# Shaping a nanobody against ribosomal protein eL31

The target is eL31, a protein of the large ribosomal subunit, from a Thermoproteota archaeon. The site consists mainly of strand residues, bordered by loops and helices. The binder is a 126-residue nanobody with three binding loops, CDR1 to CDR3.

Target sequence: MSVVAKIVREFVFRIGTTVRVKYPRKKRAARTAKLIKERVKRHMKLDEAVKVIMHPELNALIWSRGAENPPRTIKVRAEYDEEEGLVKILPAH

Starting nanobody: DVQLVESGGGLVQAGGSLRVSCAASGRTSSTSDMGWFRQAPGKEREFVAAIYLGYGSTYYADSVKGRFTISRDSAKNTVYLQMNSLKPEDTAVYYCAALLAGGESVITEPDAYAYWGQGTQVTVSS

The two are predicted to dock like this:
Amino acid sequence: MSVVAKIVREFVFRIGTTVRVKYPRKKRAARTAKLIKERVKRHMKLDEAVKVIMHPELNALIWSRGAENPPRTIKVRAEYDEEEGLVKILPAH
Amino acid sequence: DVQLVESGGGLVQAGGSLRVSCAASGRTSSTSDMGWFRQAPGKEREFVAAIYLGYGSTYYADSVKGRFTISRDSAKNTVYLQMNSLKPEDTAVYYCAALLAGGESVITEPDAYAYWGQGTQVTVSS
């Protein structure tokens, strides 16, 4: 019996206001990336030890207009590999 | 709705290679992943491989890692399973399946998949 839990989920995060209210302009893109990681782990109820990998294309999307102007709404796909203890976060279609 | 048609099955000797294909038609934009499952006589349908149609993330059952490669041609709405180093234990009917977008899904479980093809027989002789 091969038991391999690969769990996928899509999210739409509307975080533009939060990022702009709480953080300096030059930190907006970095905080957007950090918030996405934190929210994915929380919503999927992942153990603190689970490693988070941001897909390069998602990071590029967040930084595409510089540090001060990240996307206000971003759709992501989280791919959780329970056996390997990691979650990958990618842009969603 | 989505229609799936598998092709490329056949008879091959152990150690050989075979490529199976799955052509999707219909409302294919409603699906997020396509997967391959297989069923040997007297056994339950088991997960083989899956691919995310967005950025091409791939997943494999441990029994096929390193030997099988799933890929896609988005222009043709077609997913492929390249099977190398085939073993008699790989003998099965291979089914293509499509996962509806949205929600949380366990992509290794057959019950997660909404659409299925009719299957293609792969037979590996020793």
């Amino acid at each position: 019996m091969s038991v391999v839990a690969k769990i996928v989920r899509e999210f739409v995060f509307r975080i533009g206001t939060t990022v702009r209210v709480k953080y300096p302009r030059k930190k907006r893109a970095a905080r957007t990336a950090k918030l996405i990681k934190e929210r994915v782990k929380r919503h999927m109820k992942l153990d603190e030890a689970v490693k988070v990998i941001m897909h390069p294309e998602l990071n590029a999307l967040i930084w595409s207009r510089g540090a001060e102007n990240p996307p206000r709404t971003i759709k992501v796909r989280a791919e959780y590999d329970e056996e390997e203890g990691l979650v990958k976060i990618l842009p969603a279609h | 709705d989505v229609q799936l048609v598998e092709s490329g099955g056949g008879l091959v000797q152990a150690g050989g290679s075979l490529r199976v294909s799955c052509a999707a038609s219909g409302r294919t934009s409603s699906t997020s992943d396509m997967g391959w499952f297989r069923q040997a006589p007297g056994k339950e349908r088991e997960f083989v491989a899956a691919i995310y149609l967005g950025y091409g993330s791939t997943y494999y059952a441990d029994s096929v890692k390193g030997r099988f490669t799933i890929s896609r041609d988005s222009a043709k709405n077609t997913v492929y399973l390249q099977m190398n180093s085939l073993k008699p234990e790989d003998t099965a009917v291979y089914y293509c399946a499509a996962l509806l977008a949205g929600g949380e899904s366990v992509i290794t479980e057959p019950d997660a998949y909404a659409y299925w093809g009719q299957g293609t027989q792969v037979t590996v002789s020793s």

Numbering runs sequentially along each chain and follows no antibody scheme. All structures and binding effects here are computed, and only experiments could confirm them. Each candidate is compared with the parent, the best design up to that point, and every substitution is in the nanobody.

## CDR3 and the target's strand

What does p.Ser105Val do, at a residue whose backbone hydrogen-bonds to the backbone of target Val8?

Prediction: The candidate ranks worse and is dropped. It has no reliable bound model. Valine can make the same backbone bond, so its branched, nonpolar side chain may be the difficulty.

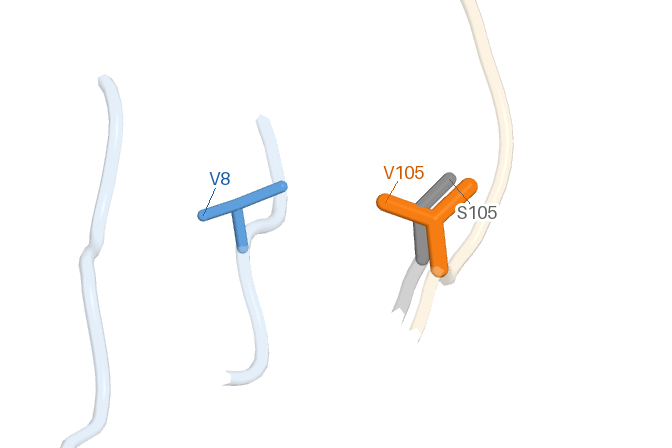
The p.Ser105Val substitution is overlaid on the parent's pose near Val8, with the old side chain gray, the new one orange and the target blue. The close-ups each come from a single predicted structure, whose polar contacts are dashed; the discussion ignores those that don't recur across predictions.

What if the same serine, paired with target Val8, changes by p.Ser105Lys?

Prediction: This candidate is predicted to bind more tightly and becomes the parent. Lys105 keeps the backbone bond and adds no contact that explains the gain. A flexible, polar side chain may simply suit the position.

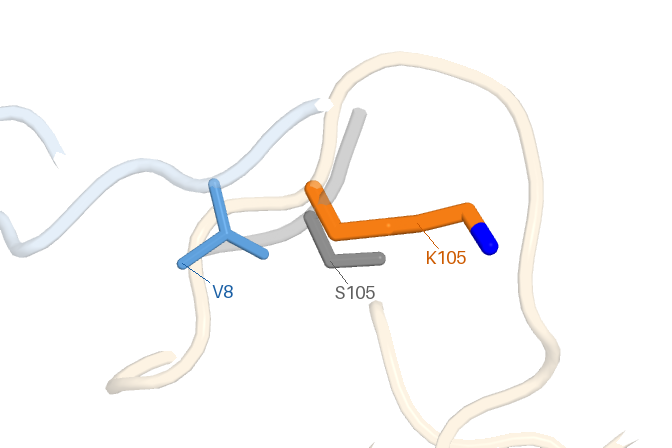
The p.Ser105Lys substitution is shown beside target Val8.

## CDR2 and CDR3 across the site

Tyr52 in CDR2 rests against target Arg77, Leu90 and His93 and hydrogen-bonds to the His93 backbone. How does p.Tyr52Asn fare?

Prediction: Predicted affinity is lower, and the parent stays. Asn52 touches only Arg77, probably because it lacks the ring's reach. Elsewhere, Val106 gains contact with target Ile7, but Glu104 loses its salt bridge to target Arg9.

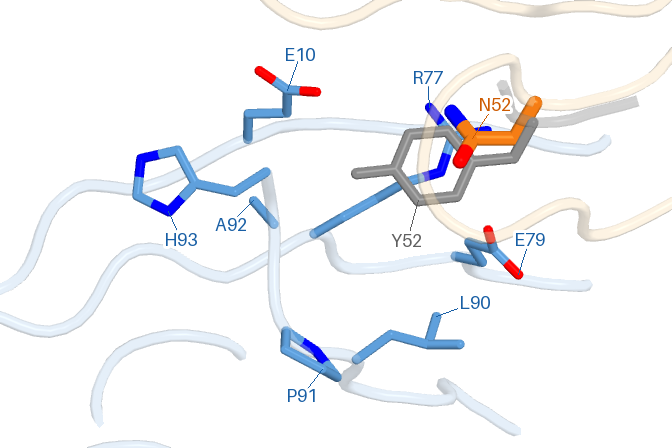
The p.Tyr52Asn substitution is shown with target residues including Arg77, Leu90 and His93.

Tyr59 lies against target Lys6 and Glu79 and hydrogen-bonds to the latter, while Lys105 pairs with target Val8. What follows from p.Tyr59Lys with p.Lys105Leu?

Prediction: The pair ranks far worse, with no dependable placement on the target. Replacing a ring with a positive charge near Lys6 could be costly, as could making position 105 nonpolar. The effects cannot be separated.

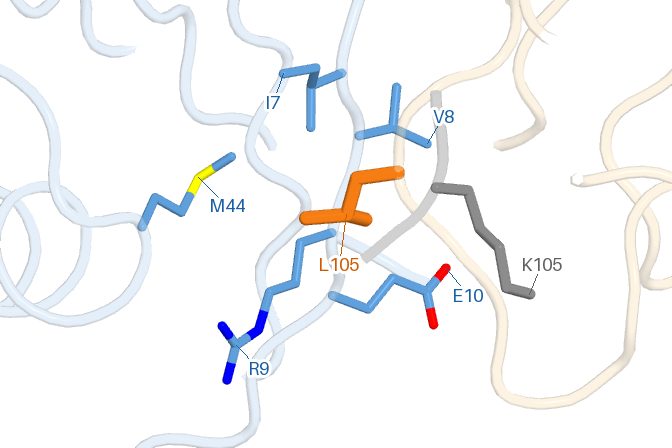
The p.Lys105Leu substitution is overlaid on the parent's pose near target Ile7, Val8 and Arg9.

What about p.Tyr52Gly with p.Lys105Tyr, changing the ring that meets target Arg77, Leu90 and His93 and the residue paired with Val8?

Prediction: Binding is predicted to be much weaker, and no convincing complex emerges. Glycine removes the side chain altogether, a plausible cost given the asparagine result, though Tyr105 may contribute.

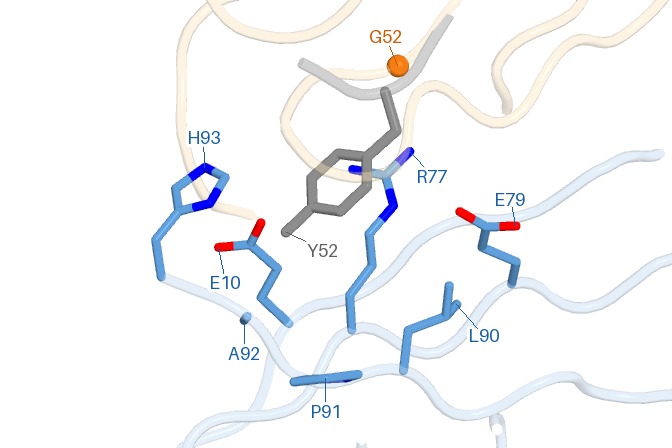
The p.Tyr52Gly substitution is shown with target residues including Arg77, Leu90 and His93.

Ser57 hydrogen-bonds to target Glu79, and Glu104 lies along target Ile7 and Arg9, forming a salt bridge with the arginine. What comes of p.Ser57Glu with p.Glu104Arg?

Prediction: The candidate ranks worse. Glu57 trades Glu79 for a hydrogen bond to target His55 and a salt bridge to target Lys88, while Arg104 retains only Ile7. Tyr59 gains a hydrogen bond to target Arg77, and framework Asp62 no longer sits near the like-charged target Glu83. Each substitution puts a like charge beside a former partner, which may outweigh these gains.

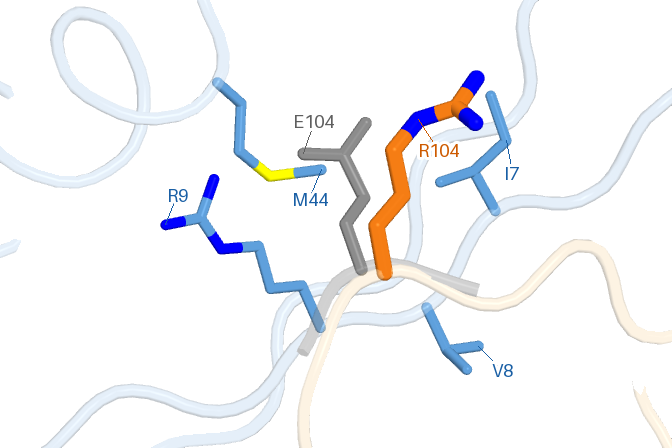
The p.Glu104Arg substitution is shown with target Ile7, Val8, Arg9 and Met44.

How do p.Ser57Thr and p.Lys105Thr affect a design in which these residues bond to target Glu79 and the Val8 backbone, respectively?

Prediction: The design is expected to bind more weakly. Both threonines keep those bonds, but the salt bridge from Glu104 to target Arg9 disappears. Branching at 105 might disturb its neighbor, although Thr57 cannot be ruled out.

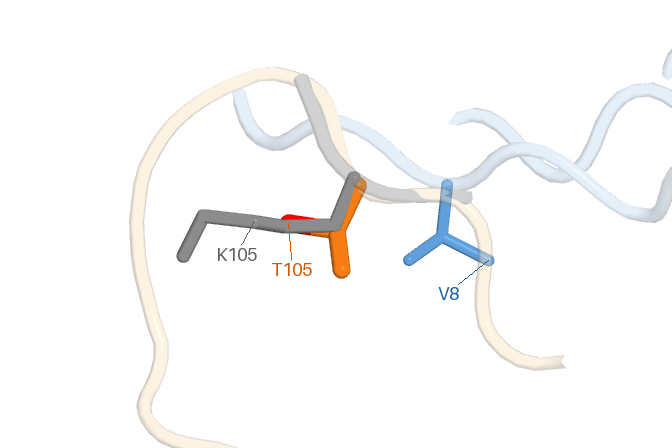
The p.Lys105Thr substitution is shown beside target Val8.

Tyr55 covers target Glu57 and Pro91, and Glu104 meets target Ile7 and Arg9. What is the effect of p.Tyr55Pro with p.Glu104Asp?

Prediction: Predicted affinity is much lower, and the binding position is uncertain. Proline removes a broad ring and constrains the backbone, while aspartate keeps the charge but shortens its reach. Either could be responsible.

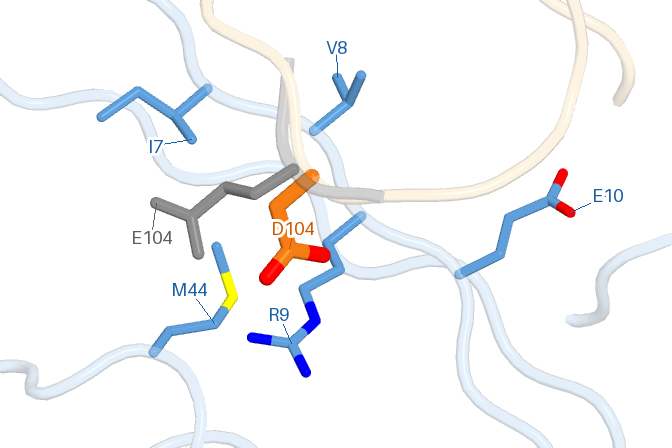
The p.Glu104Asp substitution is overlaid on the parent's pose near target Ile7 and Arg9.

## The interface center and its surroundings

In CDR3, Leu99 only grazes target Val8, and Gly103 brushes Val8, Arg9 and Glu10. What happens with p.Leu99Arg and p.Gly103Glu?

Prediction: The candidate ranks better, and both substitutions enter the parent. Arg99 lies against Val8 and forms a salt bridge with Glu10, while Glu103 makes only faint contact with Val8 and Arg9. In CDR1, Ser32 gains hydrogen bonds to target Glu10 and Arg77, and framework Asp62 is no longer close to target Glu83.

Arginine suits this spot chemically, with a long stem for the valine and a positive tip for the glutamate. Such gains seem to outweigh the like charges now close together, Arg99 with target Arg77 and Asp33 with target Glu10. Neither substitution is tested alone, however.

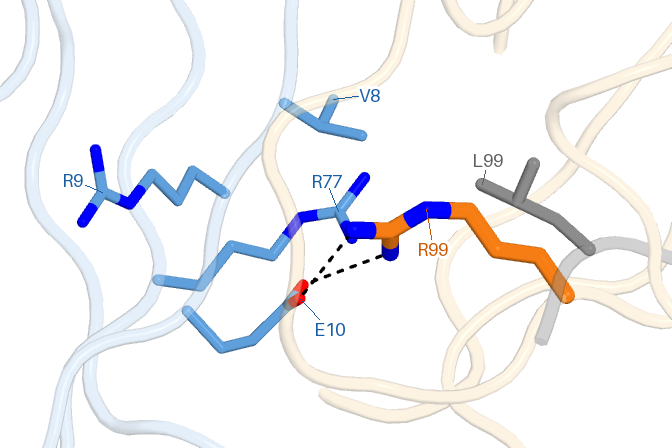
The p.Leu99Arg substitution is shown with target Val8, Arg9, Glu10 and Arg77.

Ala114 in CDR3 has no lasting contact with the target. Does p.Ala114Asp matter?

Prediction: Predicted affinity is about the same, so the parent is kept. Asp114 also stays clear of the target, which may be why its charge is tolerated. Nanobody Tyr55 loses contact with target His55 at no evident cost.

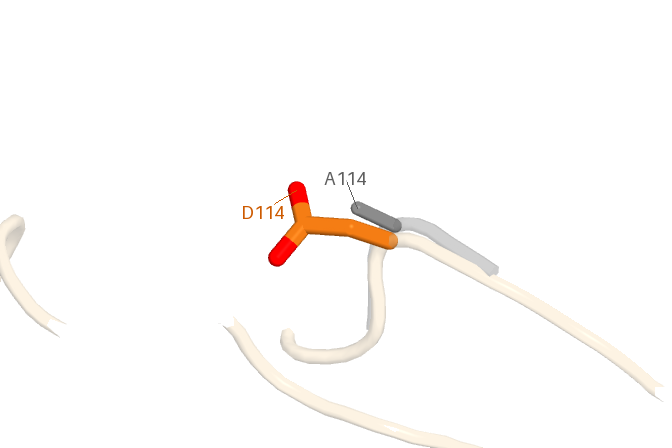
The p.Ala114Asp substitution is shown, with no target residue close enough to draw.

Asp33 in CDR1 forms a salt bridge with target Arg77 but sits near the like-charged Glu10. What does p.Asp33Pro bring?

Prediction: It ranks far worse and yields no trustworthy complex. Any relief from repulsion is probably outweighed by losing the salt bridge, by proline's backbone constraint, or both.

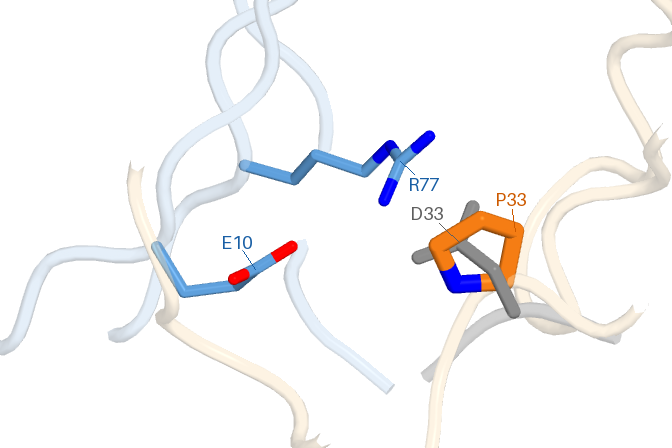
The p.Asp33Pro substitution is overlaid on the parent's pose near target Glu10 and Arg77.

Leu53 scarcely reaches target His93, and Glu103 only skims target Val8 and Arg9. How does p.Leu53Ile with p.Glu103Gly compare?

Prediction: The candidate is predicted to bind much more weakly. Ile53 still grazes His93, and Gly103 brushes Val8, Arg9 and Glu10, so contacts do not explain the drop. A looser CDR3 or a reshaped CDR2 is possible.

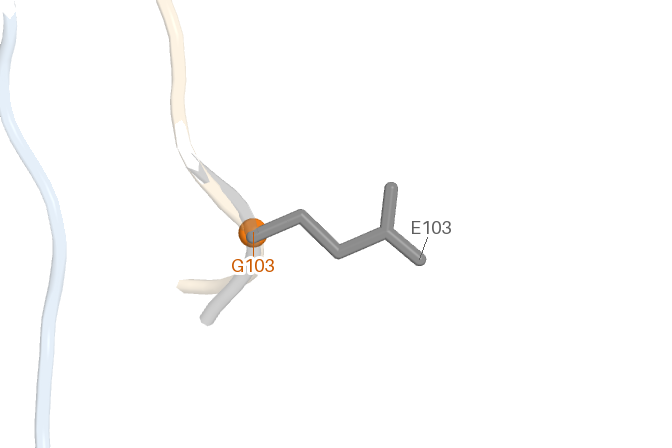
The p.Glu103Gly substitution is shown, with no target residue close enough to draw.

Neither Ser29 in CDR1 nor Tyr113 in CDR3 steadily touches the target. What results from p.Ser29Phe with p.Tyr113Phe?

Prediction: The pair ranks far worse, and its placement is unreliable. With no direct contact to lose, the cause may lie in loop shape.

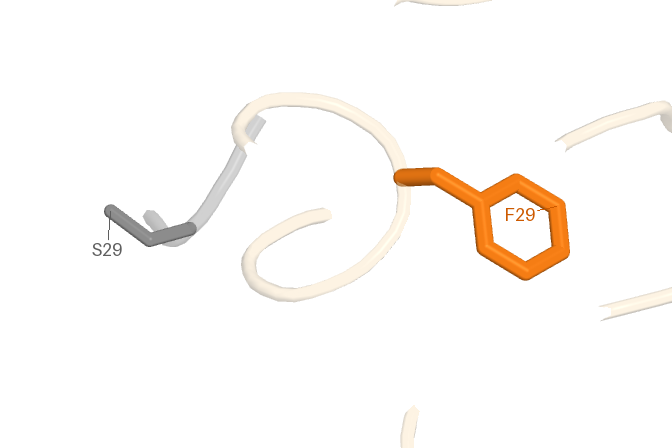
The p.Ser29Phe substitution from this pair is overlaid on the parent's pose, with no target residue in drawing range.

And what does p.Ser29Phe do alone, at that same position without steady target contact?

Prediction: Predicted affinity is again much lower, with no credible bound model. This substitution is therefore enough to produce a large loss. A bulky, nonpolar ring may rearrange CDR1, which carries the contacting residues Ser32 and Asp33.

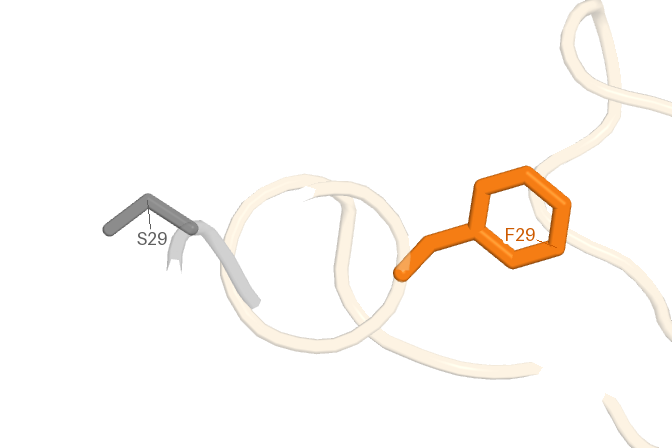
The lone p.Ser29Phe substitution is overlaid on the parent's pose, with no target residue in drawing range.

Pro110 and Tyr113 both lack steady target contacts. What about p.Pro110Ala with p.Tyr113Phe?

Prediction: Tighter binding is predicted, and both substitutions are carried forward. Neither new residue settles against the target, and Tyr59 loses its hydrogen bond to target Glu79, so contacts offer no explanation. CDR3 may adopt its binding shape more readily, but neither change can take sole credit.

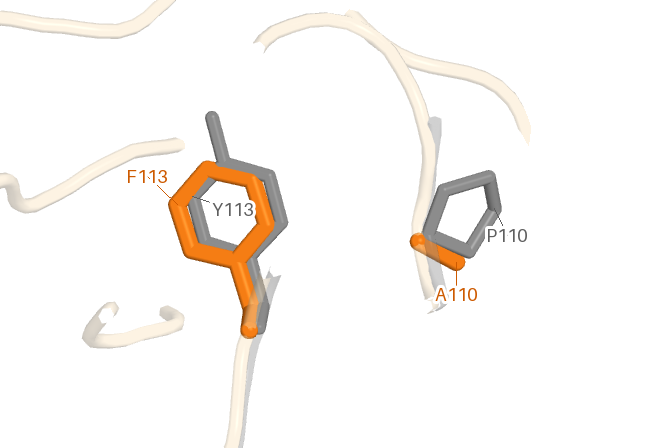
The p.Pro110Ala and p.Tyr113Phe substitutions are shown, with no target residue close enough to draw.

## The patch around target Lys6 and Val8

Ile107 pairs its backbone with target Lys6 and sets its side chain against Lys6 and Val8. How does p.Ile107Phe fare?

Prediction: The candidate ranks far worse. Phe107 keeps these contacts, but CDR2's contacts shift: Tyr55 leaves target His55, Ser57 loses its bond to target Glu79, and Tyr59 switches its hydrogen bond from target Arg77 to Glu79, also resting against it. Asp62 newly touches target Ser2. The larger ring may alter how the whole nanobody sits.

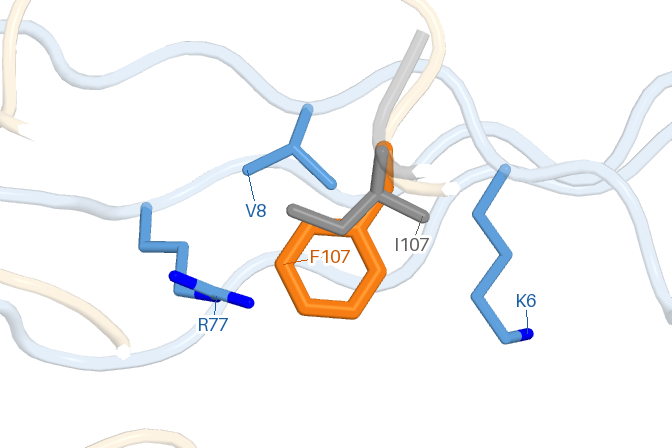
The p.Ile107Phe substitution is shown with target Lys6, Val8 and Arg77.

Tyr59 now rests on target Lys6 and hydrogen-bonds to Arg77, while Ile107 meets Lys6 and Val8. What follows from p.Tyr59Asp with p.Ile107Val?

Prediction: Much weaker binding is expected, and no clear binding position is found. Both side chains shrink, possibly leaving Lys6 poorly covered, and Asp59 could be repelled by target Glu79. Their individual shares are unknown.

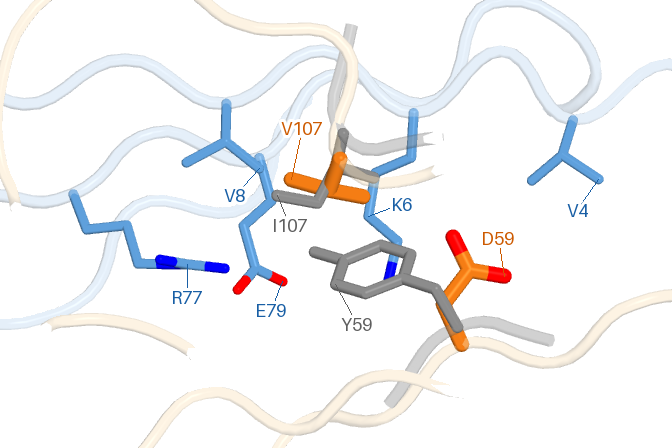
The p.Tyr59Asp and p.Ile107Val substitutions are shown with target residues including Lys6, Val8, Arg77 and Glu79.

Nanobody Tyr55 spans target His55, Glu57, Leu90 and Pro91, and Ile107 lies on target Lys6 and Val8. What do p.Tyr55Lys and p.Ile107Thr do?

Prediction: Together they rank far worse, without a dependable complex. Lysine lacks the flat ring, and threonine is smaller and more polar than isoleucine, so packing may suffer at either patch.

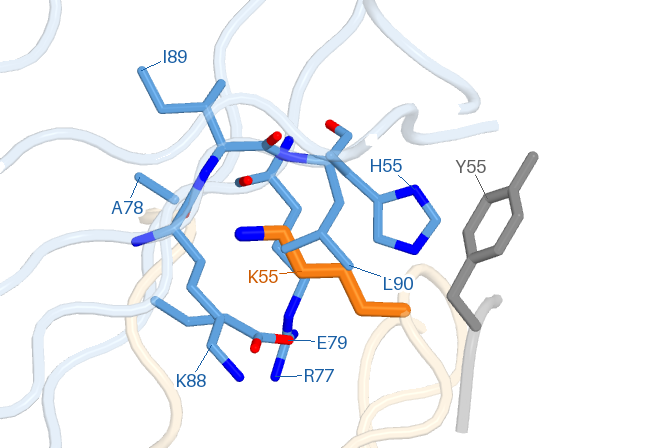
The p.Tyr55Lys substitution is overlaid on the parent's pose near target residues including His55 and Leu90.

Glu104 lies along target Ile7 and forms a salt bridge with Arg9, near Ile107 on target Lys6 and Val8. What is the outcome of p.Glu104Tyr with p.Ile107Asp?

Prediction: Predicted affinity is far lower, and the bound arrangement is uncertain. Tyrosine cannot form the salt bridge, and aspartate brings a charge to the nonpolar Val8. Either or both may account for the loss.

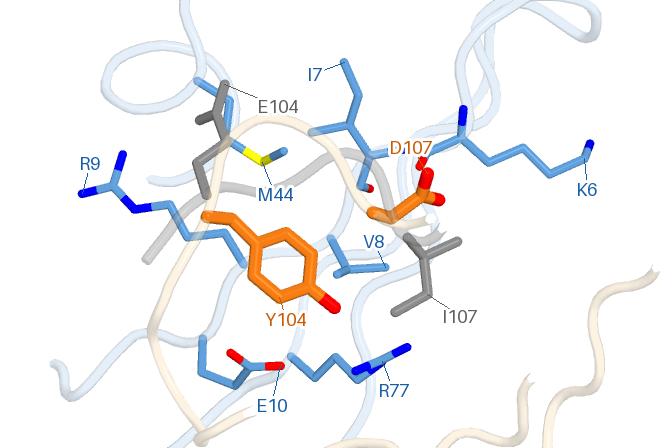
The p.Glu104Tyr and p.Ile107Asp substitutions are overlaid on the parent's pose near target Lys6, Ile7, Val8 and Arg9.

## The resulting interface

The best design carries p.Leu99Arg, p.Gly103Glu, p.Ser105Lys, p.Pro110Ala and p.Tyr113Phe. It ranks far better than the start, and its interface is predicted with confidence.

Final nanobody: DVQLVESGGGLVQAGGSLRVSCAASGRTSSTSDMGWFRQAPGKEREFVAAIYLGYGSTYYADSVKGRFTISRDSAKNTVYLQMNSLKPEDTAVYYCAARLAGEEKVITEADAFAYWGQGTQVTVSS

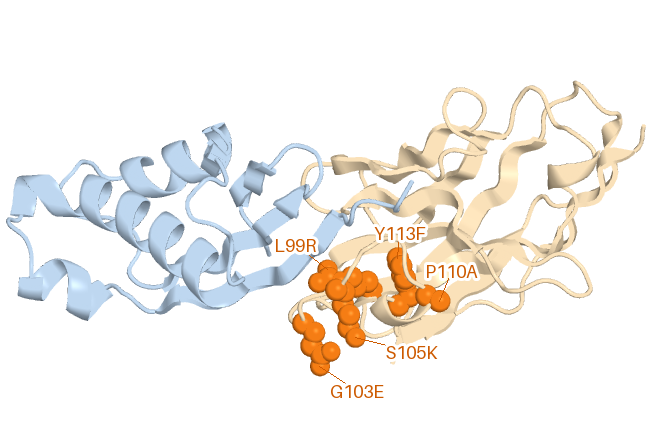
The final complex shows the target in pale blue, the nanobody in pale orange and the side chains that differ from the start as orange spheres.

## What does this target want from a binder?

The predictions favor a CDR3 that runs along the target's strand, with positions 105 and 107 making backbone bonds to Val8 and Lys6. Lysine does best among the residues tried at 105, and isoleucine at 107, where phenylalanine is costly even with its own contacts intact. In the final model, Ala101 and Gly102 also meet target Glu10, and Val106 touches target Ala5.

They also favor charges matched to the target: Arg99 for Glu10, Glu104 for Arg9 and Asp33 for Arg77, with Ser32 hydrogen-bonding to Glu10 and Arg77. In CDR2 they favor tyrosines: at 52 against target Arg77, bonding in the final model to the Pro91 backbone; at 55 over target His55, Glu57, Leu90 and Pro91; and at 59 against target Lys6. A small hydroxyl-bearing residue at 57 reaches target Glu79. Support for 55, 57, 59, 99 and 104 comes only from paired substitutions.

The predictions argue against shrinking these rings, reversing the charge at 104, or placing proline at 33, valine at 105 or phenylalanine at 29. Residues with little or no target contact deserve care too, since changing them can raise or lower predicted affinity.